Nanobody edits against an actinomycete Tudor domain protein

The target is a hypervirulence associated Tudor domain-containing protein from Actinomycetes, and the sequence used here may be a single domain of it. The site spans several strands and nearby loops, with charged and polar side chains beside a small hydrophobic patch.

Target sequence: MSITTNDTVEWNTSQGTTHGAAREKRTSPFTFEGQKFNASDDEPYWIVESDKTGAKAAHKESSLTKKK

Starting nanobody (VHH): QVQLVESGGGLVQVGGSLRLSCVVSGSDFRLHAIGWYRQAPGKRREMVADIMSFGTTNYAGSVKGRFTISRDNAKKTSYLQMNNVKPEDTGVYYCRLDADDAYWGQGTQVTVSS

A model of the two together, with the target as the first chain:
């Protein structure tokens, strides 16, 4: 099942599993917070937003787990 | 069906200004990144600028300080303000929406003349 904007998602960090929302899909290279991400049609990325902190991060779609 | 329509292209003198518009239909525009790309004859299409759904902008180095991207979510429109244009800015300008898939417009020609 593919991820859609505002889906609840989980991802792993060095601190454990983090929960939040998928806010923006990227399918071409982009820069976020000073770092370049090589998004493509075959390797889409999402900007995710943490439920706890509101912090945004970029993650590959393949590294996200959609939650109900 | 998602459609993107660029407008505002044309002939502009070196050092002049031009504003491009990209109107998007068939999507929830406010949730998606939108960007502008250009292609000169014989060259690859290159990113010019993009703007995230939450307003963060990015620019190619060759246009930084001269071009400004913006968006108006109520009008489902992105603008590219091109100032102090150079001959190197000549090309077909395309907008791109990153939604469930990538969607492109048909392009608008910008020609910079001396």
């Amino acid at each position: 099942m593919s991820i859609t904007t505002n889906d609840t998602v989980e991802w792993n960090t060095s601190q454990g599993t983090t929960h939040g929302a998928a806010r923006e899909k990227r399918t071409s290279p982009f820069t976020f917070e000073g770092q370049k991400f090589n998004a493509s049609d075959d390797e889409p990325y999402w900007i995710v937003e943490s439920d706890k902190t509101g912090a945004k991060a970029a993650h590959k779609e393949s590294s996200l787990t959609k939650k109900k | 069906q998602v459609q993107l329509v660029e407008s505002g292209g044309g002939l502009v003198q070196v050092g002049g200004s031009l504003r491009l518009s990209c109107v998007v239909s068939g999507s929830d525009f406010r949730l998606h990144a939108i960007g502008w790309y250009r292609q000169a004859p014989g060259k690859r299409r290159e990113m010019v600028a993009d703007i995230m759904s939450f307003g963060t902008t990015n620019y190619a180095g060759s246009v930084k300080g001269r071009f400004t991207i913006s968006r108006d979510n109520a009008k489902k429109t992105s603008y590219l303000q091109m100032n102090n244009v150079k001959p190197e800015d000549t090309g077909v300008y395309y907008c791109r929406l990153d939604a469930d898939d990538a969607y492109w417009g048909q392009g608008t020609q910008v020609t910079v003349s001396s």

Numbering runs sequentially along each chain and follows no antibody scheme. Every structure and every effect on binding described here is a computational prediction, and none is measured.

In the starting design, the binder's CDR1 lies against target Thr5, Glu24 and Arg26. CDR2 meets Glu24 and Arg26 too and covers the patch formed by target Phe30, Phe32 and Ile47, while CDR3 follows the target from Lys25 to Ser28 and reaches Asp41. This design is the first running best, and each variant is made from the running best of the moment.

The first variant combines D98G and A99Q in CDR3. Binder Asp98 packs against target Arg26, forms a salt bridge with it and hydrogen bonds to Thr27, while Ala99 only grazes Lys25. With these edits, the binder likely ranks below the running best. No reliable placement emerges for it. Losing the carboxylate beside Arg26 is a plausible cause, but the glutamine may also contribute.

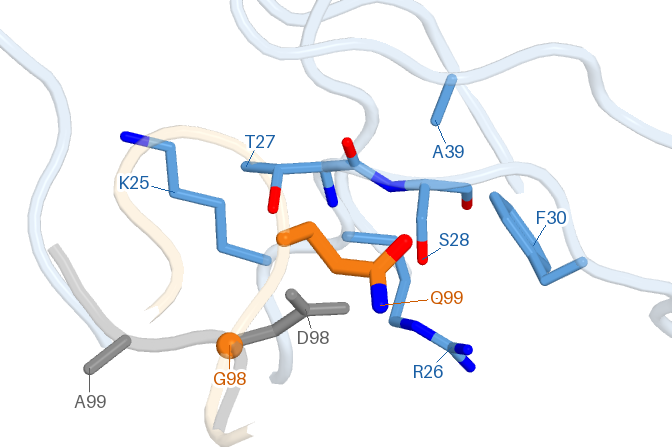
D98G and A99Q laid onto the earlier design's pose near target Lys25 to Ser28, with old side chains gray, new ones orange and target residues blue. Only one of the repeated predictions is pictured each time, with dashes for its possible hydrogen bonds; a bond that most other predictions lack is treated as absent in the text.

L31Y in CDR1 comes with S53N in CDR2. Binder Leu31 rests on target Thr5, and Ser53 hydrogen bonds to Glu24 through both backbone and side chain. The pair yields a binder predicted to grip the target far less firmly than the running best. Its position on the target is uncertain. Both replacements are larger and could crowd the area around Glu24, though neither is tested alone.

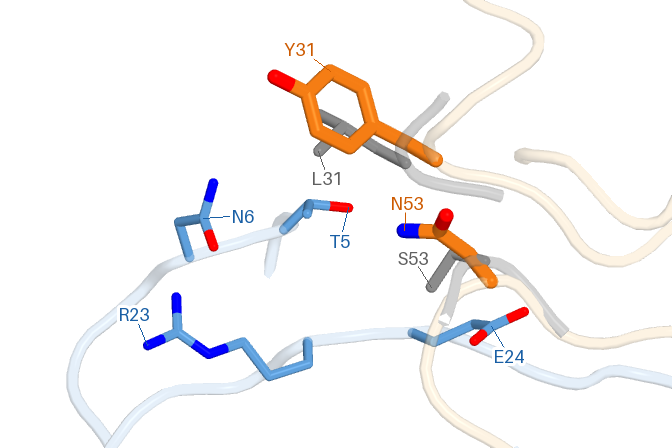
L31Y and S53N near target Thr5, Asn6, Arg23 and Glu24.

F54Y adds a hydroxyl to a CDR2 ring that packs against target Phe32, Ile47 and Lys56. Its predicted effect on binding, judged against the running best, is a large reduction. The variant has no dependable docked structure. A hydroxyl needs room and a hydrogen bonding partner, and this largely nonpolar spot may offer neither.

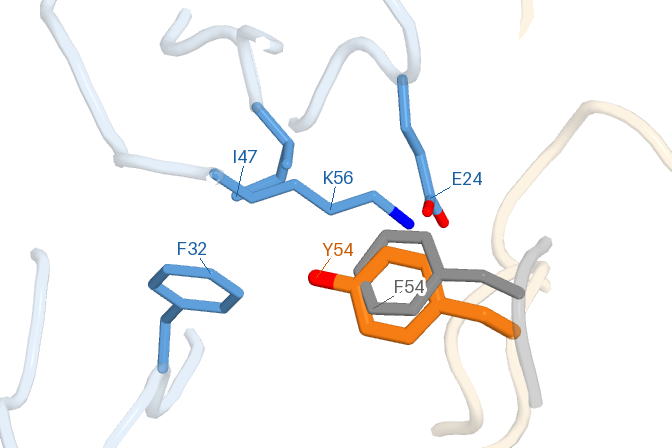
F54Y beside target Phe32, Ile47 and Lys56.

D50E lengthens the CDR2 acid that forms a salt bridge with target Arg26. With D50E, the binder likely ranks alongside the running best. Glu50 makes the same salt bridge, so the extra methylene seems to be accommodated without adding anything. Asp50 stays.

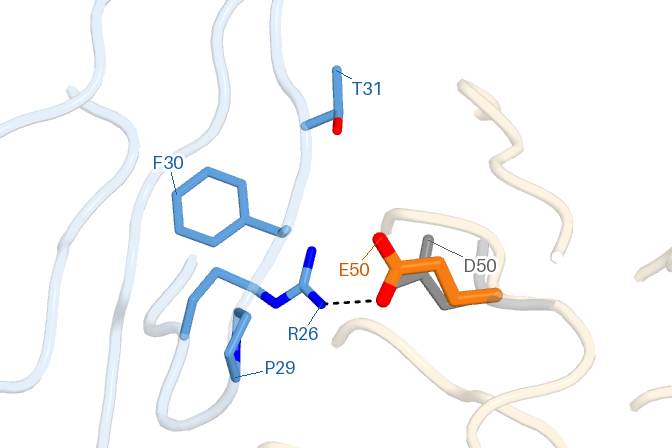
D50E with target Arg26, Pro29, Phe30 and Thr31.

M52Y replaces the CDR2 methionine that lies against target Glu24, Phe30, Phe32 and Ile47. It yields a binder expected to hold the target much less firmly than the running best. The modelled complex is too uncertain to assign contacts. Methionine can bend to fit the hydrophobic patch, whereas tyrosine may force a polar tip into it.

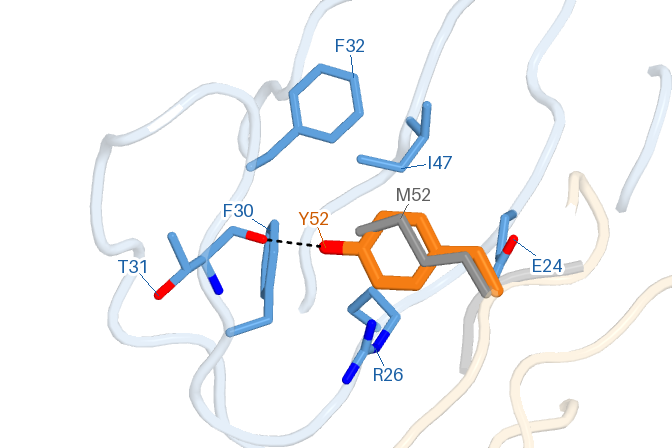
M52Y among target Glu24, Phe30, Phe32 and Ile47.

D98E extends the CDR3 acid that pairs with target Arg26 and hydrogen bonds to the backbone and side chain of Thr27. Its computed effect on binding is an improvement, and the variant becomes the running best. Glu98 keeps the Arg26 contacts and the bond to the Thr27 backbone, but trades the Thr27 side chain for Ser28. Binder Ala33 stops packing on Glu24. The longer reach probably seats the carboxylate better along this loop.

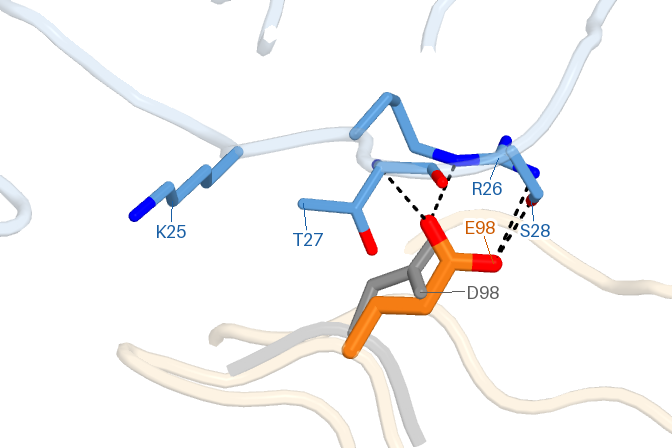
D98E against target Arg26, Thr27 and Ser28.

E98L puts a hydrocarbon side chain in place of that glutamate, which engages target Arg26, Thr27 and Ser28. With E98L, the binder likely ranks far below the running best. No trustworthy binding arrangement is found. Leucine has comparable bulk but cannot form a salt bridge or side-chain hydrogen bonds, which suggests that filling the space is not enough.

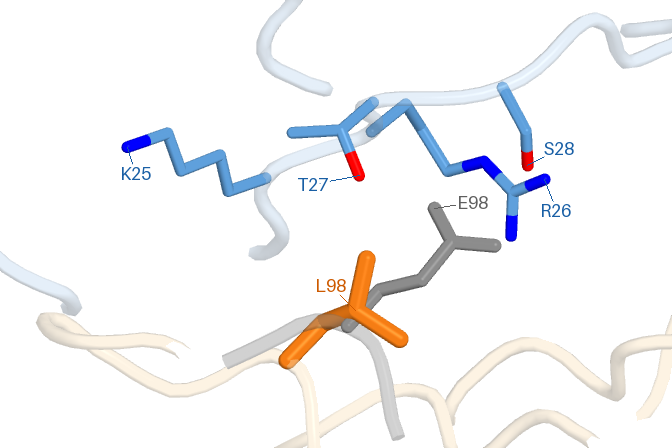
E98L against target Arg26, Thr27 and Ser28.

H32N changes a CDR1 histidine that only brushes target Thr5. It yields a binder predicted to grip far less firmly than the running best. Asn32 just skims Glu24. Elsewhere, binder Glu98 gains a bond to Thr27, but Met52 leaves Ile47, Arg96 loses its salt bridge to Asp41, and Asp100 loses its backbone bond to Lys25. Such scattered changes suggest that His32 supports the shape of the binding loops.

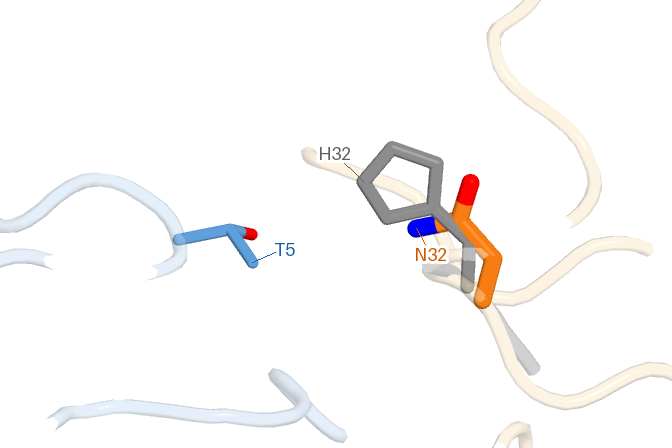
H32N near target Thr5.

A99D places an acid at the CDR3 position where alanine makes slight contact with target Lys25. The predicted effect on binding is a reduction relative to the running best. Asp99 finds no lasting partner, despite the nearby lysine. Binder Met52 gains Phe30 and Glu98 bonds to Thr27, while the Arg96 salt bridge to Asp41 disappears. Another charge between Glu98 and Asp100 may unsettle the loop.

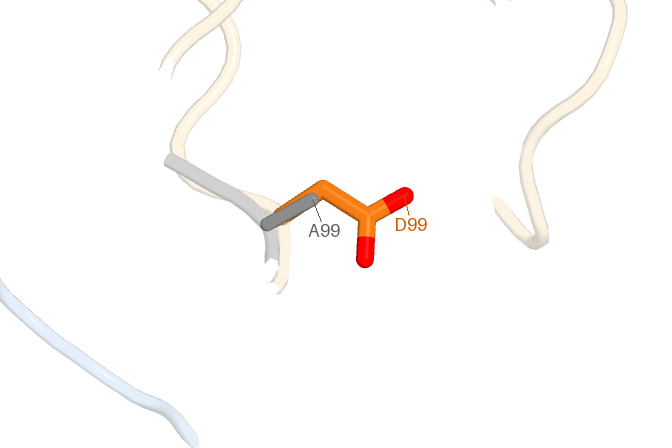
A99D, with no target residue close enough to be drawn.

M52F and N58H come together in CDR2. In the running best, Met52 packs on target Glu24, Phe32 and Ile47, and Asn58 lightly touches Phe30 and Thr31. With both edits, the binder likely ranks level with the running best, and neither is kept. Phe52 retains the methionine's partners and adds Phe30, and His58 packs on Thr31. Binder Glu98 gains a bond to Thr27, but Arg96 loses its Thr27 bond and Asp41 salt bridge, and Asp100 its bond to Lys25. Gains and losses may cancel. Since a ring fits at 52 here, the earlier difficulty with tyrosine plausibly comes from its hydroxyl.

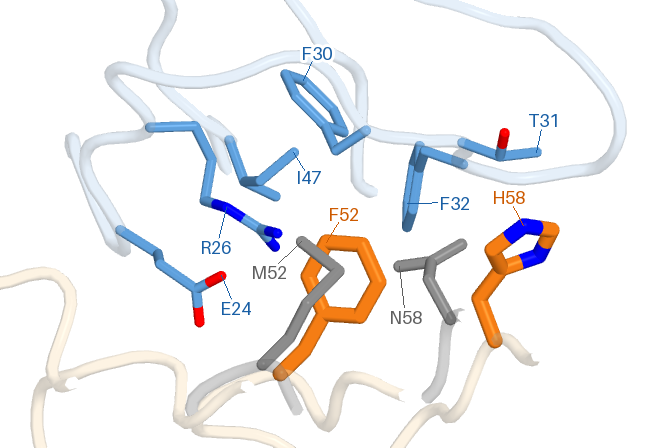
M52F and N58H near target Phe30, Thr31, Phe32 and Ile47.

L31Y and A33Q enlarge two CDR1 residues, the leucine against target Thr5 and the alanine against Arg26. They yield a binder expected to grip much more weakly than the running best, with no settled position on the target. Glutamine may not fit beside Arg26, but Tyr31 also appears in an earlier variant that fares poorly, so either edit could be responsible.

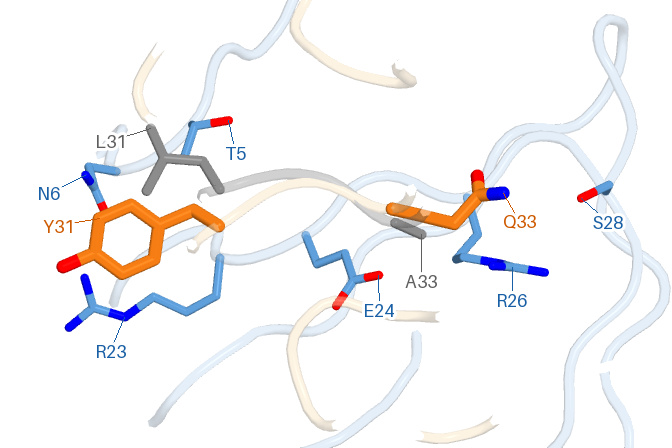
L31Y and A33Q near target Thr5, Glu24 and Arg26.

L31A and A33G shrink the same two residues, which pack on target Thr5 and Arg26 respectively. Their computed effect on binding, judged against the running best, is a reduction. Ala31 only grazes Thr5, Arg23 and Glu24, and Gly33 makes a backbone hydrogen bond to Glu24. Binder Met52 gains Phe30, Glu98 bonds to Thr27, and Asp100 swaps its backbone bond to Lys25 for a salt bridge. These additions apparently fail to offset the lost packing or a more flexible CDR1.

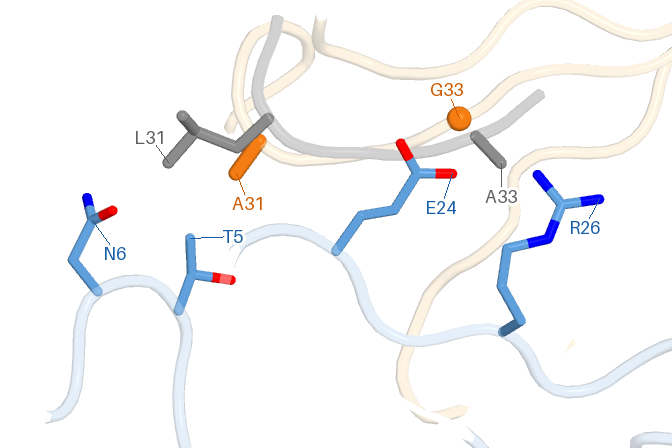
L31A and A33G near target Thr5, Glu24 and Arg26.

R96H replaces the CDR3 arginine that hydrogen bonds to target Thr27 and forms a salt bridge with Asp41. With R96H, the binder likely ranks far below the running best. His96 makes no persistent contact, and binder Asp100 loses its bond to Lys25, although Met52 and Asn58 gain contacts around Phe30 and Thr31. Histidine is shorter and mostly uncharged, so it probably cannot span the gap.

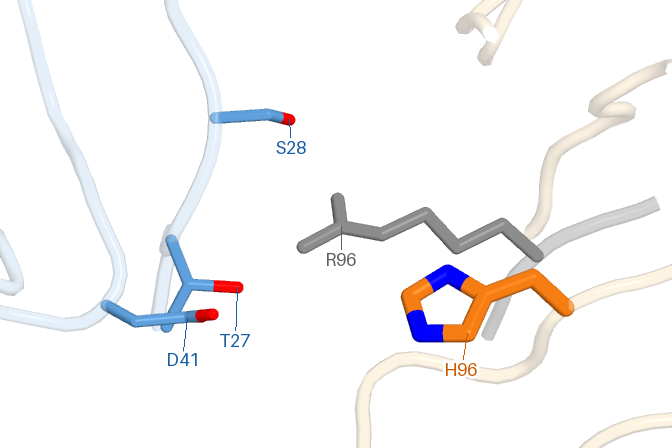
R96H with target Thr27, Ser28 and Asp41.

D50N and N58T alter CDR2, where Asp50 pairs with target Arg26 and Asn58 skims Phe30 and Thr31. They yield a binder predicted to grip more firmly, which becomes the running best. Asn50 holds Arg26 by a hydrogen bond, and Thr58 lightly touches Pro29, Phe30 and Thr31. Binder Ala33 gains a backbone bond to Glu24, Glu98 shifts its packing from Arg26 to Thr27, and Phe54 leaves Ile47. With Glu98 already balancing the arginine, a neutral amide may be cheaper to bury than a second acid, but the credit cannot be divided between the edits.

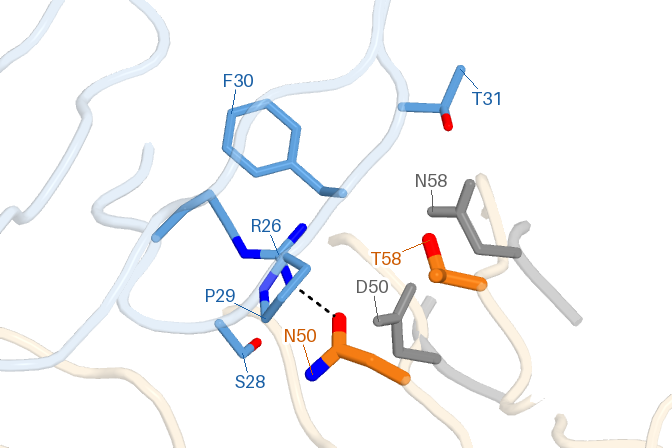
D50N and N58T along target Arg26, Pro29, Phe30 and Thr31.

L31I is paired with D100L. Binder Leu31 now only brushes target Thr5, Asn6, Arg23 and Glu24, while Asp100 in CDR3 packs on Thr4, hydrogen bonds to Thr5 and bonds to Lys25 through its backbone. The predicted effect on binding is a large reduction from the running best, and the binder cannot be placed reliably. Leucine cannot replace the side-chain bond to Thr5, though the branched isoleucine could also disturb CDR1.

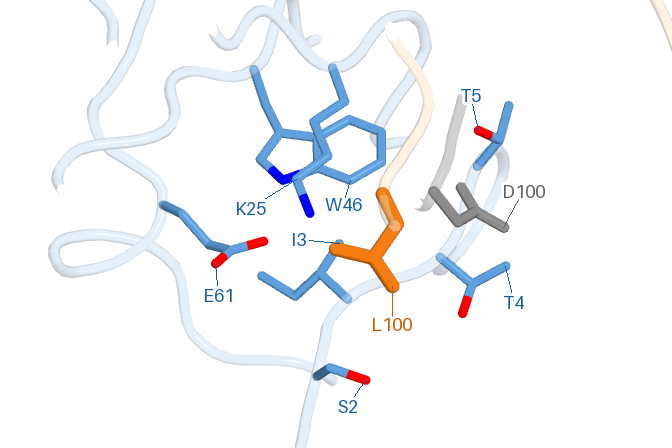
D100L laid onto the earlier design's pose near target Thr4, Thr5 and Lys25.

L31K and E98P replace the lightly engaged CDR1 leucine near target Arg23 and the CDR3 glutamate that holds Arg26, Thr27 and Ser28. With these edits, the binder likely ranks far below the running best. No credible complex results. Proline removes the acid and constrains the backbone, consistent with the other variants lacking an acid at 98, while a lysine near Arg23 may add repulsion.

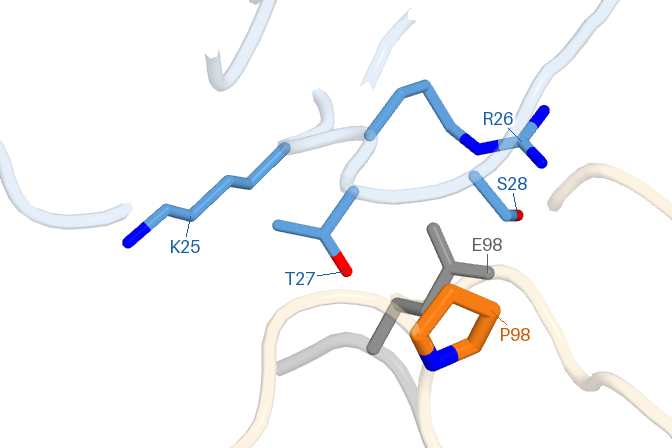
E98P laid onto the earlier design's pose near target Arg26, Thr27 and Ser28.

T58H changes the CDR2 threonine that sits loosely by target Pro29, Phe30 and Thr31. It yields a binder expected to hold the target more firmly, and this becomes the running best. His58 packs on Pro29 and Phe30 and hydrogen bonds to Thr31. Binder Asn50 adds bonds to Ser28 and the Pro29 backbone, and Met52 picks up packing on Phe32. The imidazole appears to fill space that threonine leaves open, offering both a flat face and a polar edge. Its earlier neutral showing comes with Phe52 and Asp50, so its value may depend on its neighbours.

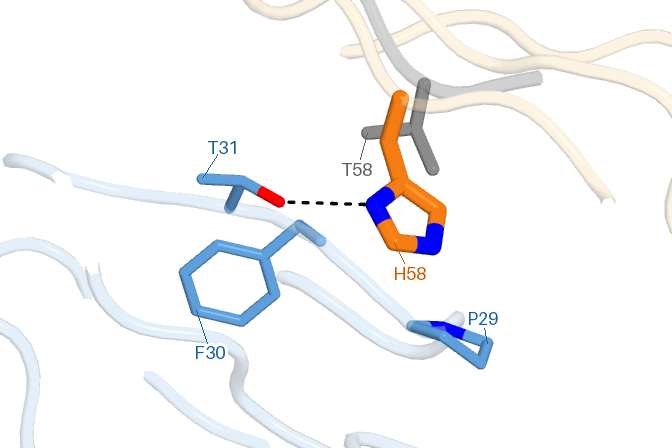
T58H against target Pro29, Phe30 and Thr31.

E98D restores the original aspartate in place of the glutamate that engages target Arg26, Thr27 and Ser28. Its computed effect on binding, judged against the running best, is a large reduction, and no dependable pose remains. Charge is unchanged, so reach is the likely issue. Aspartate does make contacts in the starting design, and the shorter acid may matter more now that position 50 is neutral.

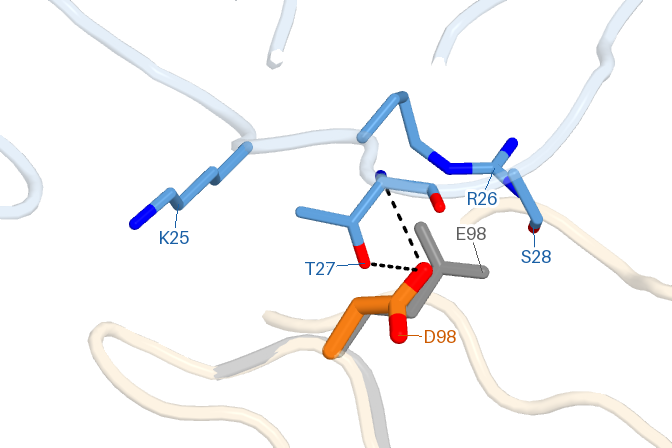
E98D against target Arg26, Thr27 and Ser28.

The best design overall carries D50N, N58H (by way of threonine) and D98E. It is predicted to bind far better than the start, with a confidently modelled interface.

Final sequence: QVQLVESGGGLVQVGGSLRLSCVVSGSDFRLHAIGWYRQAPGKRREMVANIMSFGTTHYAGSVKGRFTISRDNAKKTSYLQMNNVKPEDTGVYYCRLEADDAYWGQGTQVTVSS

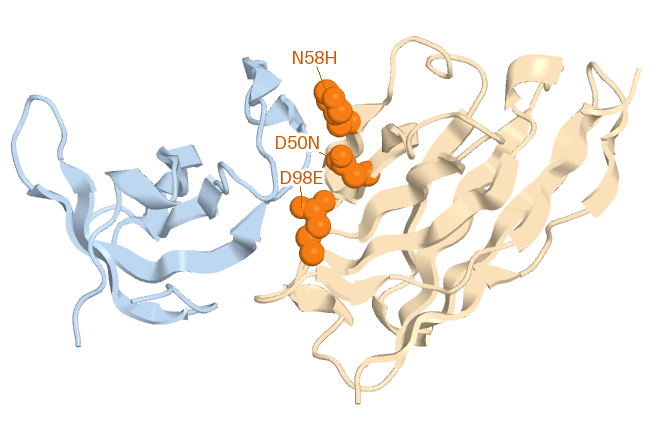
The whole final complex, with the target pale blue, the binder pale orange and side chains that differ from the start as orange spheres.

The predictions favor a binder that follows the target's Arg26 to Ser28 stretch with polar side chains of the proper length. Binder position 98 wants glutamate, and 96 wants the long, charged arginine that reaches Thr27 and Asp41. Alongside Glu98 and His58, a neutral asparagine at 50 serves well, bonding to Arg26, Ser28 and Pro29. Histidine at 58 covers target Pro29 to Thr31.

Over the target's hydrophobic patch, the predictions favor nonpolar side chains at binder positions 52 and 54, with methionine (or possibly phenylalanine) at the first, phenylalanine at the second and tyrosine at neither. Ser53 and Ala33 against target Glu24, Asp100 against Thr5 and Lys25, and Leu31 are worth keeping, although all are changed only in pairs. The predictions argue against a shorter or uncharged residue at 98, an added acid at 99, and treating His32 as free to change because it makes so little contact.